# Swaps in a minibinder against a bacterial HEPN domain-containing protein

Target, a bacterial HEPN domain-containing protein: MNEEAVSIWIRRAENDLKIGKDELGTEDPATDAVCFHMQQCVEKYLKAFLVFHGKEFPHSHDIALLVSLCPNIDPEFARLTEWGVDALTDYSVEEAKRAVELAEEVRGFVRKKLAQGGFALP

Starting binder: DSSARDSEDLEELLREYARFMRRQDLDYSDHVDDLLYRSRFMDPDGIIRFLRVMFRFYKRHNPDDEEIMRRLRELRRMARRVERS

Predicted starting complex, target first:
Amino acid sequence: MNEEAVSIWIRRAENDLKIGKDELGTEDPATDAVCFHMQQCVEKYLKAFLVFHGKEFPHSHDIALLVSLCPNIDPEFARLTEWGVDALTDYSVEEAKRAVELAEEVRGFVRKKLAQGGFALP
Amino acid sequence: DSSARDSEDLEELLREYARFMRRQDLDYSDHVDDLLYRSRFMDPDGIIRFLRVMFRFYKRHNPDDEEIMRRLRELRRMARRVERS
């Protein structure tokens, strides 16, 4: 477990969240870009969780793969499938808002689990 | 072949954008790696839209940095060239 590596993934996830939320608030947002950044935010938070627990993962953009690895560590991560984390594919304004909400839910969930595991959140 | 030249212009844009991002902060440069991977499945207009989100973001957060603003203007000019091809 490398706390510096965990922090880097979290900062990268926070950057994606900021970029997507900033864009969603513009007059004519690029909603596909918003969804892309929210997907990246989710992926990076899952990677932070895996790194915190010393787990290896491929360099992959497959959210479903990352989601499939996390329940082996903490069964509550199975609920991410119920939230539809692996189905962020539509790029309408309503789906962009949904993607932001979902990314924030995953953010809160992972941050809580990291804190429970003893990680000092920034 | 205009198709080959358009692809070359896009590759140059992405390369220069990656170079710009890495000089700003390594934490931001990973977006380019992710975008490059996904760009294999996107048309150039889609890629340009994603880059313009980042251009707006950097401009908004670095309004008084003359070097960043100069680099963003250069990148925007390259993006317009790709769009018109």

All structures and binding effects described here are computational predictions, with no experimental measurements behind them.

## R49W/M54N

Predicted binding to the target, given R49W/M54N, drops sharply. In the binder's third helix, R49 lies against target A30 and forms a salt bridge with target D32, while M54 touches target I19. The mutant cannot be placed reliably on the target. Losing the charge pair or making a hydrophobic contact polar could each be responsible. The starting design remains the incumbent.

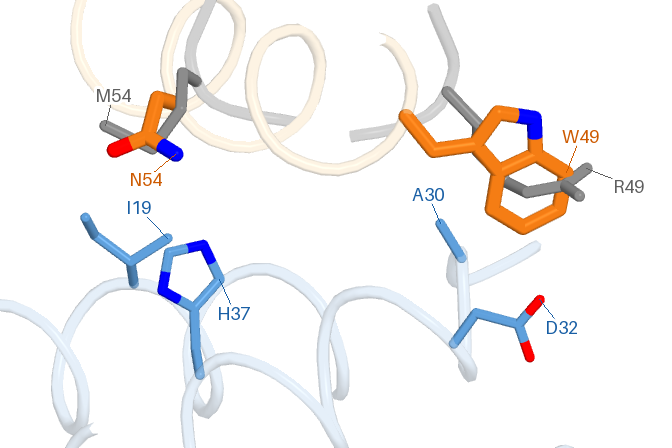
R49W/M54N near target I19, A30, D32 and H37, with old side chains in gray, new ones in orange and target residues in blue. Each close-up shows one of several predicted models, with close polar atoms joined by dashes; some don't hold up in repeat predictions, and the text doesn't count them.

## G46T

G46T is likely a wash for predicted binding. Binder G46, in the third helix, has no lasting target contact, and threonine only grazes target D32. Elsewhere, binder H31 picks up target N15 while binder M54 leaves target I19. There seems to be room for a small side chain here, but the swap is not kept.

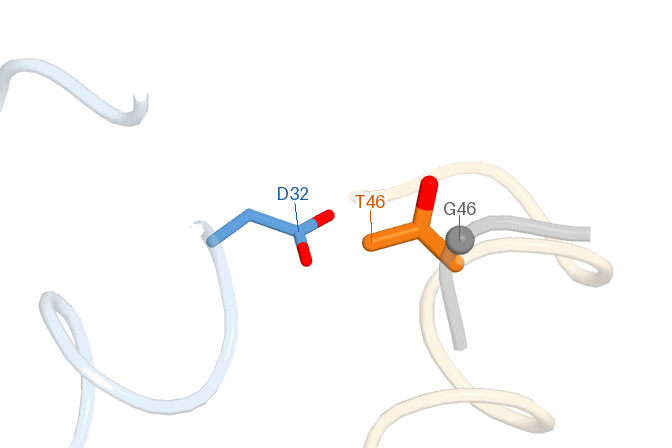
G46T beside target D32.

## R60H

R60H yields a binder predicted to grip the target far less firmly than the incumbent does. Binder R60, in the third helix, forms a salt bridge with target D22, whereas the mutant has no dependable bound arrangement. Histidine is shorter and mostly neutral, so it probably cannot replace that charge pair. Arginine stays.

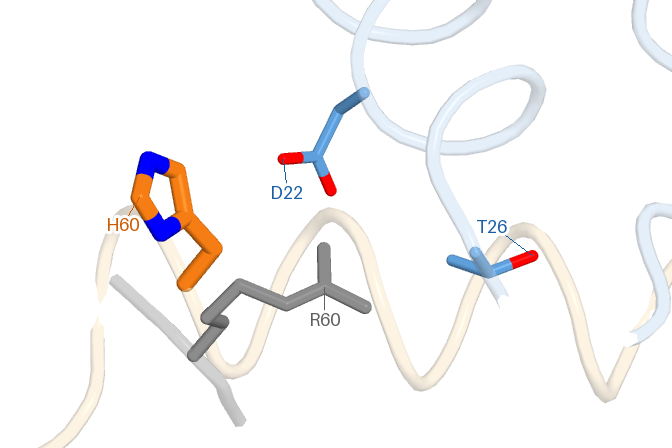
The R60H mutant laid onto the incumbent's pose, with target D22 and T26.

## R15K

Computed binding, given R15K, stays about level. Binder position 15 lies in the first helix, and neither arginine nor lysine makes a steady contact with the target. Keeping a positive charge away from the interface would be expected to change little. The incumbent stands.

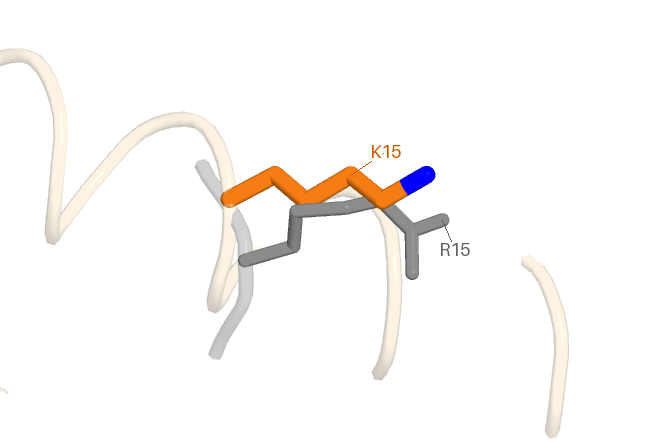
R15K, with no target residue close enough to be drawn.

## H31Q/F50T

H31Q/F50T is likely a large improvement in predicted binding. In the binder's second helix, H31 rests on target I19, while glutamine also reaches target D16 and H37. In the third helix, binder F50 contacts target D32, A33 and F36, and the smaller threonine keeps A33 and F36. Binder L35 now meets target F36, and binder M54 moves from target I19 to F36 and H37.

Glutamine's flexible amide may suit the polar surface around target D16, and less bulk at position 50 may let the helices settle around target F36. Neither swap is tested alone, so the credit belongs to the pair. This mutant becomes the incumbent.

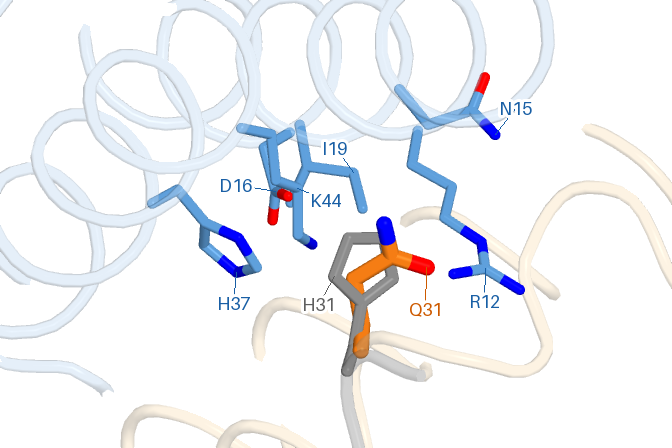
H31Q among target R12, N15, D16, I19, H37 and K44.

## D34W/V53L

D34W/V53L yields a binder modelled to hold the target much less firmly than the incumbent does. Binder D34, in the second helix, sits near the like charge of target D16, but forms a salt bridge with target K44 and touches target Q40 and H61. Binder V53, in the third helix, fits against target E23 and A33. No credible complex emerges for the mutant. Both swaps add bulk and tryptophan also removes a charge pair, so either could be at fault. Neither is kept.

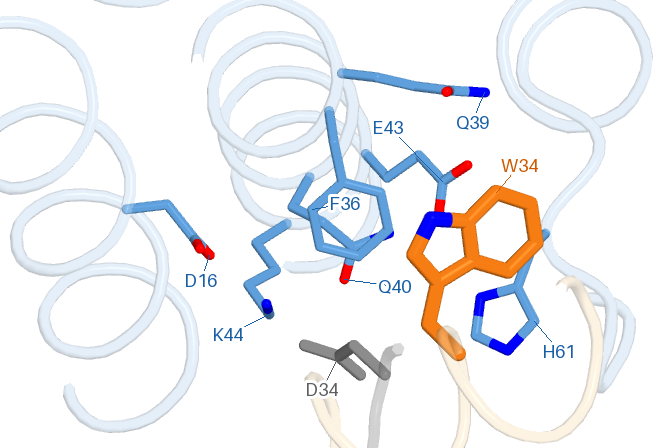
D34W with target D16, F36, Q39, Q40, E43, K44 and H61.

## V53F

With V53F, predicted binding drops steeply. The binder's valine nestles against target E23 and A33, but with phenylalanine the binder's position becomes uncertain. A reasonable inference is that this spot is too tight for an aromatic ring. Valine is retained.

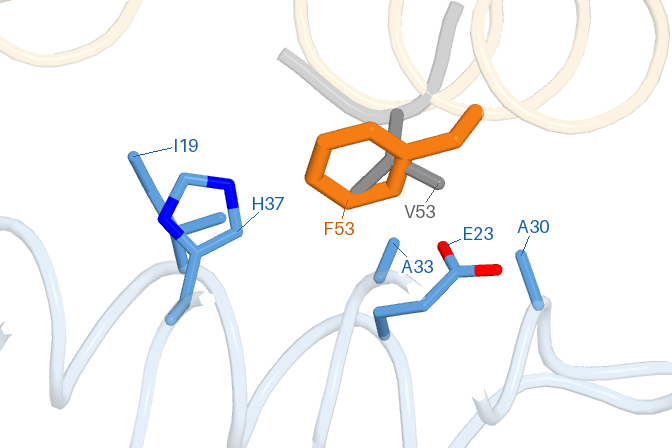
V53F facing target I19, E23, A30, A33 and H37.

## Q31E/R38Y

Q31E/R38Y is predicted to be a major setback. Binder Q31 contacts target D16, I19 and H37, whereas glutamate hydrogen-bonds to target N15 and puts a negative charge near D16. Further along the second helix, binder R38 lies against target F36 and H61. Tyrosine keeps those contacts and adds hydrogen bonds to target Q40 and E43.

Binder M42 gains target F36 and binder D30 is no longer close to target D16, but the salt bridges from binder D27 to target R11 and from D30 to target K44 disappear. Repulsion at position 31 and the lost charge pairs may outweigh the new contacts, though the two swaps cannot be separated. The incumbent is unchanged.

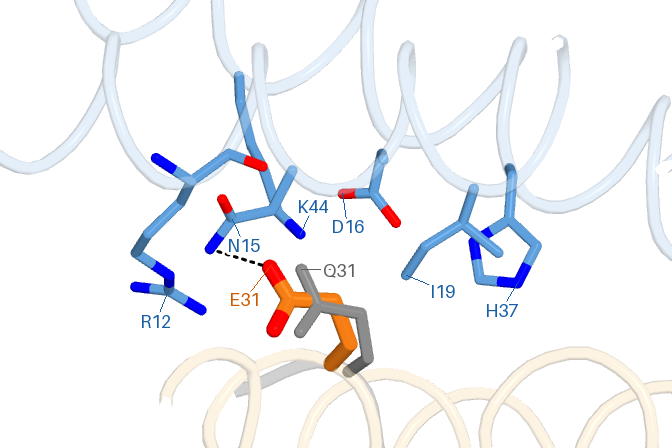
Q31E among target R12, N15, D16, I19, H37 and K44.

## V53R

V53R yields a binder expected to grip far less firmly than the incumbent. Binder V53 touches target E23 and A33, and an arginine could in principle pair with that glutamate. Yet the mutant finds no well-defined placement. As with phenylalanine, size is the probable obstacle, and the swap is dropped.

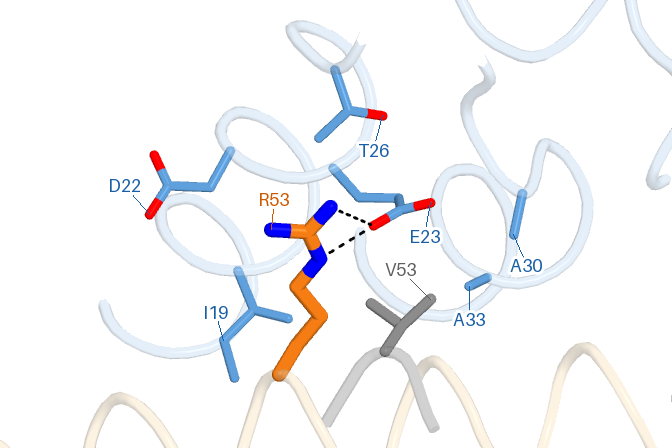
V53R near target I19, D22, E23, T26, A30 and A33.

## L35Q/V53I

Modelled binding, given L35Q/V53I, falls a long way. Binder L35, in the second helix, leans on target F36, and binder V53 on target E23 and A33. The mutant's contacts cannot be assigned with confidence. Glutamine puts a polar group at a hydrophobic contact, and isoleucine adds a carbon where larger residues have already fared poorly. Either may account for the loss, and neither is carried forward.

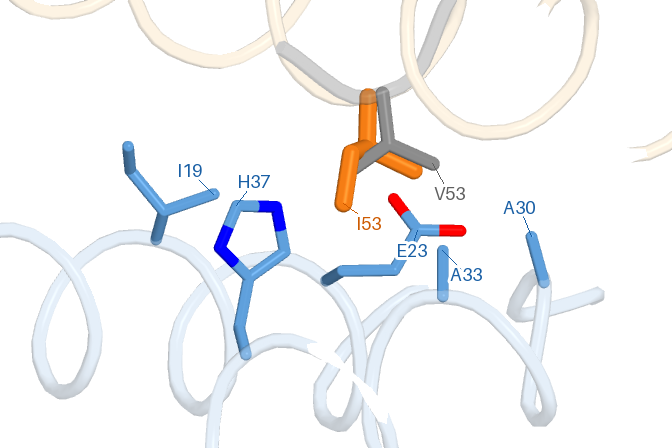
V53I facing target I19, E23, A30, A33 and H37.

## F57S

By prediction, F57S is likely a wash. Binder F57, in the third helix, covers target K18, I19 and D22. Serine still touches I19 and D22 and adds a hydrogen bond to the latter. Binder Y28 and H61 take up target K18, and binder R60 settles against target D22. Meanwhile, binder T50 loses target A33 and binder M54 loses target F36. The gains and losses appear to cancel, and the incumbent keeps its phenylalanine.

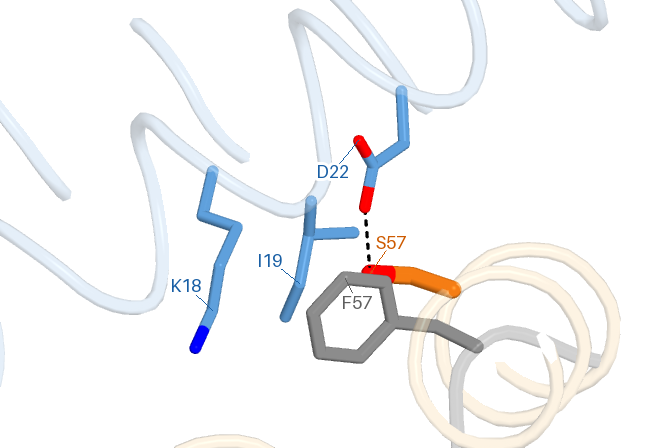
F57S beside target K18, I19 and D22.

## L35F

L35F yields a binder whose computed grip is much weaker than the incumbent's. Binder L35 sits against target F36, and replacing it with phenylalanine leaves no trustworthy bound structure. Since the new residue is also hydrophobic, shape and size probably matter here as well as polarity. Leucine stays.

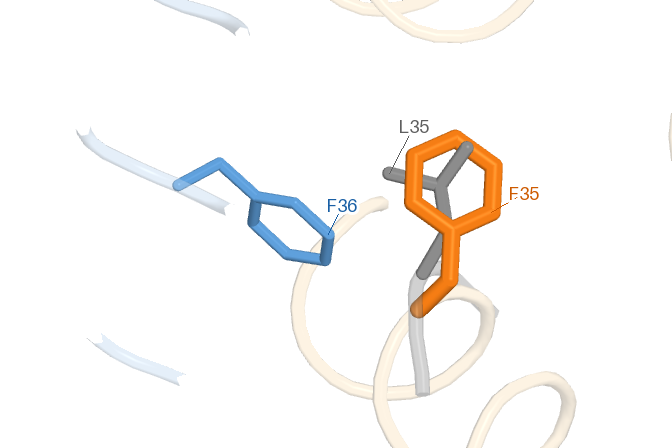
L35F next to target F36.

## Y58F

Predicted binding, given Y58F, rises. Binder Y58, in the third helix, has no persistent target contact, and phenylalanine only brushes target I19. Elsewhere, binder R38 gains a salt bridge with target E43. Removing the hydroxyl may subtly adjust how the helices sit, but the faint direct contact does not explain the gain. The swap joins H31Q/F50T in the new incumbent.

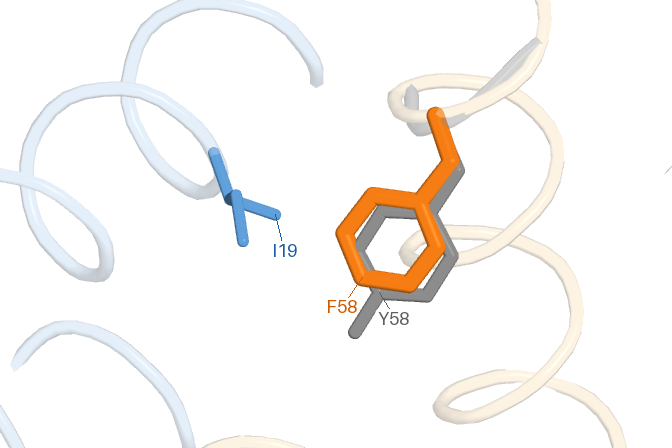
Y58F near target I19.

## M54L

M54L is likely a severe setback for modelled binding. Binder M54 reaches target H37, whereas leucine only skims target I19. Binder M42 gains target F36, but the salt bridge between binder R38 and target E43 is lost. Methionine's long, unbranched chain may fit where a shorter, branched one cannot, which is also consistent with the earlier mutant containing M54N. Methionine is retained.

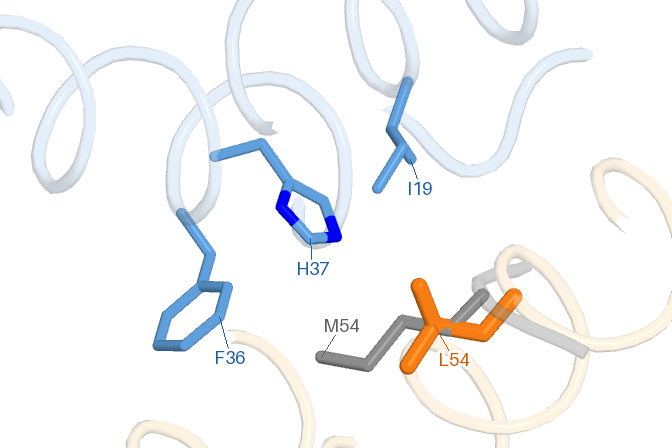
M54L with target I19, F36 and H37.

## D30S/L35I

D30S/L35I yields a binder predicted to grip less firmly than the incumbent. Binder D30, in the second helix, touches target R12 and forms a salt bridge with target K44, although it lies near the like-charged target D16. Serine keeps the R12 contact and removes that repulsion, but offers K44 only a hydrogen bond. At binder position 35, isoleucine scarcely reaches target F36, on which leucine rests.

Binder D34 gains target F36, but binder R38 loses its salt bridge with target E43, and binder T50 and M54 lose target A33 and H37, respectively. Weaker charge pairing and looser packing may both contribute. The pair is not kept.

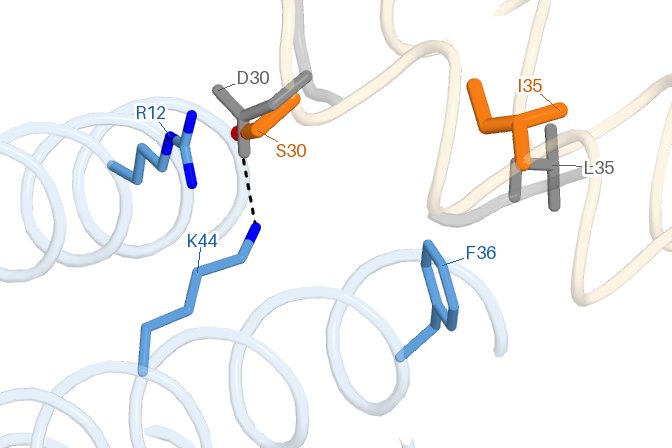
D30S/L35I with target R12, F36 and K44.

## G46T

With G46T now added to H31Q/F50T/Y58F, computed binding stays roughly level. Binder G46 makes only glancing contact with target D32, while threonine rests against it and forms a hydrogen bond. Binder M42 also gains target F36, but binder D27 loses its salt bridge with target R11, which may offset these additions. The incumbent stands.

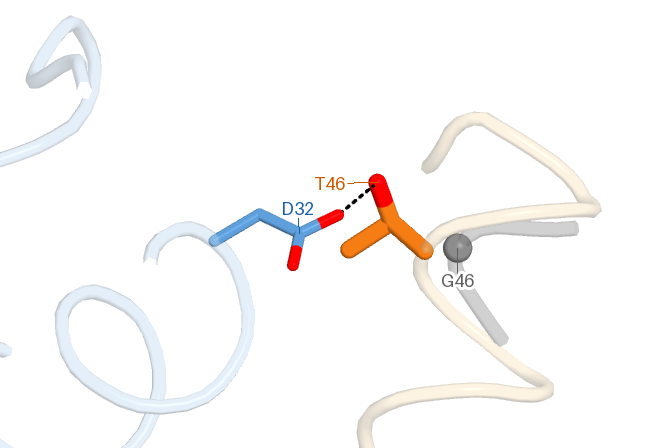
G46T in the H31Q/F50T/Y58F binder, beside target D32.

## H31Q/F50T/Y58F

The best design overall carries H31Q/F50T/Y58F. It is predicted to bind far better than the starting binder, and its interface is modelled with confidence.

Final binder: DSSARDSEDLEELLREYARFMRRQDLDYSDQVDDLLYRSRFMDPDGIIRTLRVMFRFFKRHNPDDEEIMRRLRELRRMARRVERS

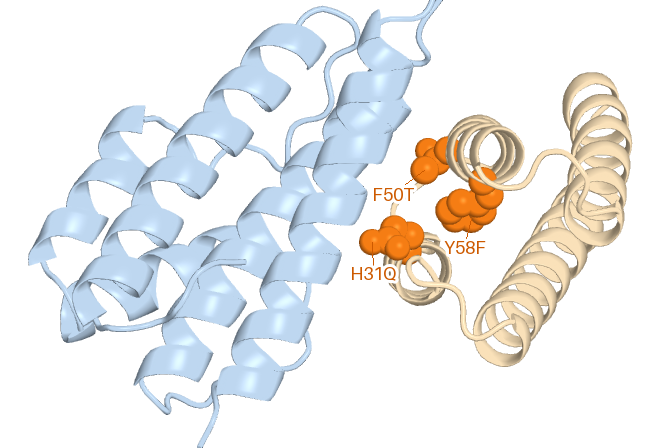
The whole final complex, with the target in pale blue, the binder in pale orange and the H31Q/F50T/Y58F side chains as orange spheres.

The predictions favor a closely fitted patch around target A33, F36 and H37, supplied by the binder's second and third helices. On the binder, this means leucine at 35, a compact valine at 53 and a flexible methionine at 54. A small threonine at 50 is favored together with a neutral glutamine at 31, which in the final model hydrogen-bonds to target D16 and the backbone of target R12. Phenylalanine is preferred to tyrosine at binder position 58.

Around this patch, the predictions favor complementary charges. Binder D27 pairs with target R11, and binder D30 and D34 with target K44. Binder R38, R49 and R60 pair with target E43, D32 and D22, respectively. Of these binder residues, only R60 is tested alone, and replacing it with histidine is costly. The binder tolerates R15K, G46T and F57S without clear benefit.

The predictions argue against bulky residues at binder positions 35 and 53 and against leucine at 54. Less certainly, because the evidence comes from paired swaps, they also disfavor adding negative charge beside target D16 and giving up the salt bridges to target K44 or D32.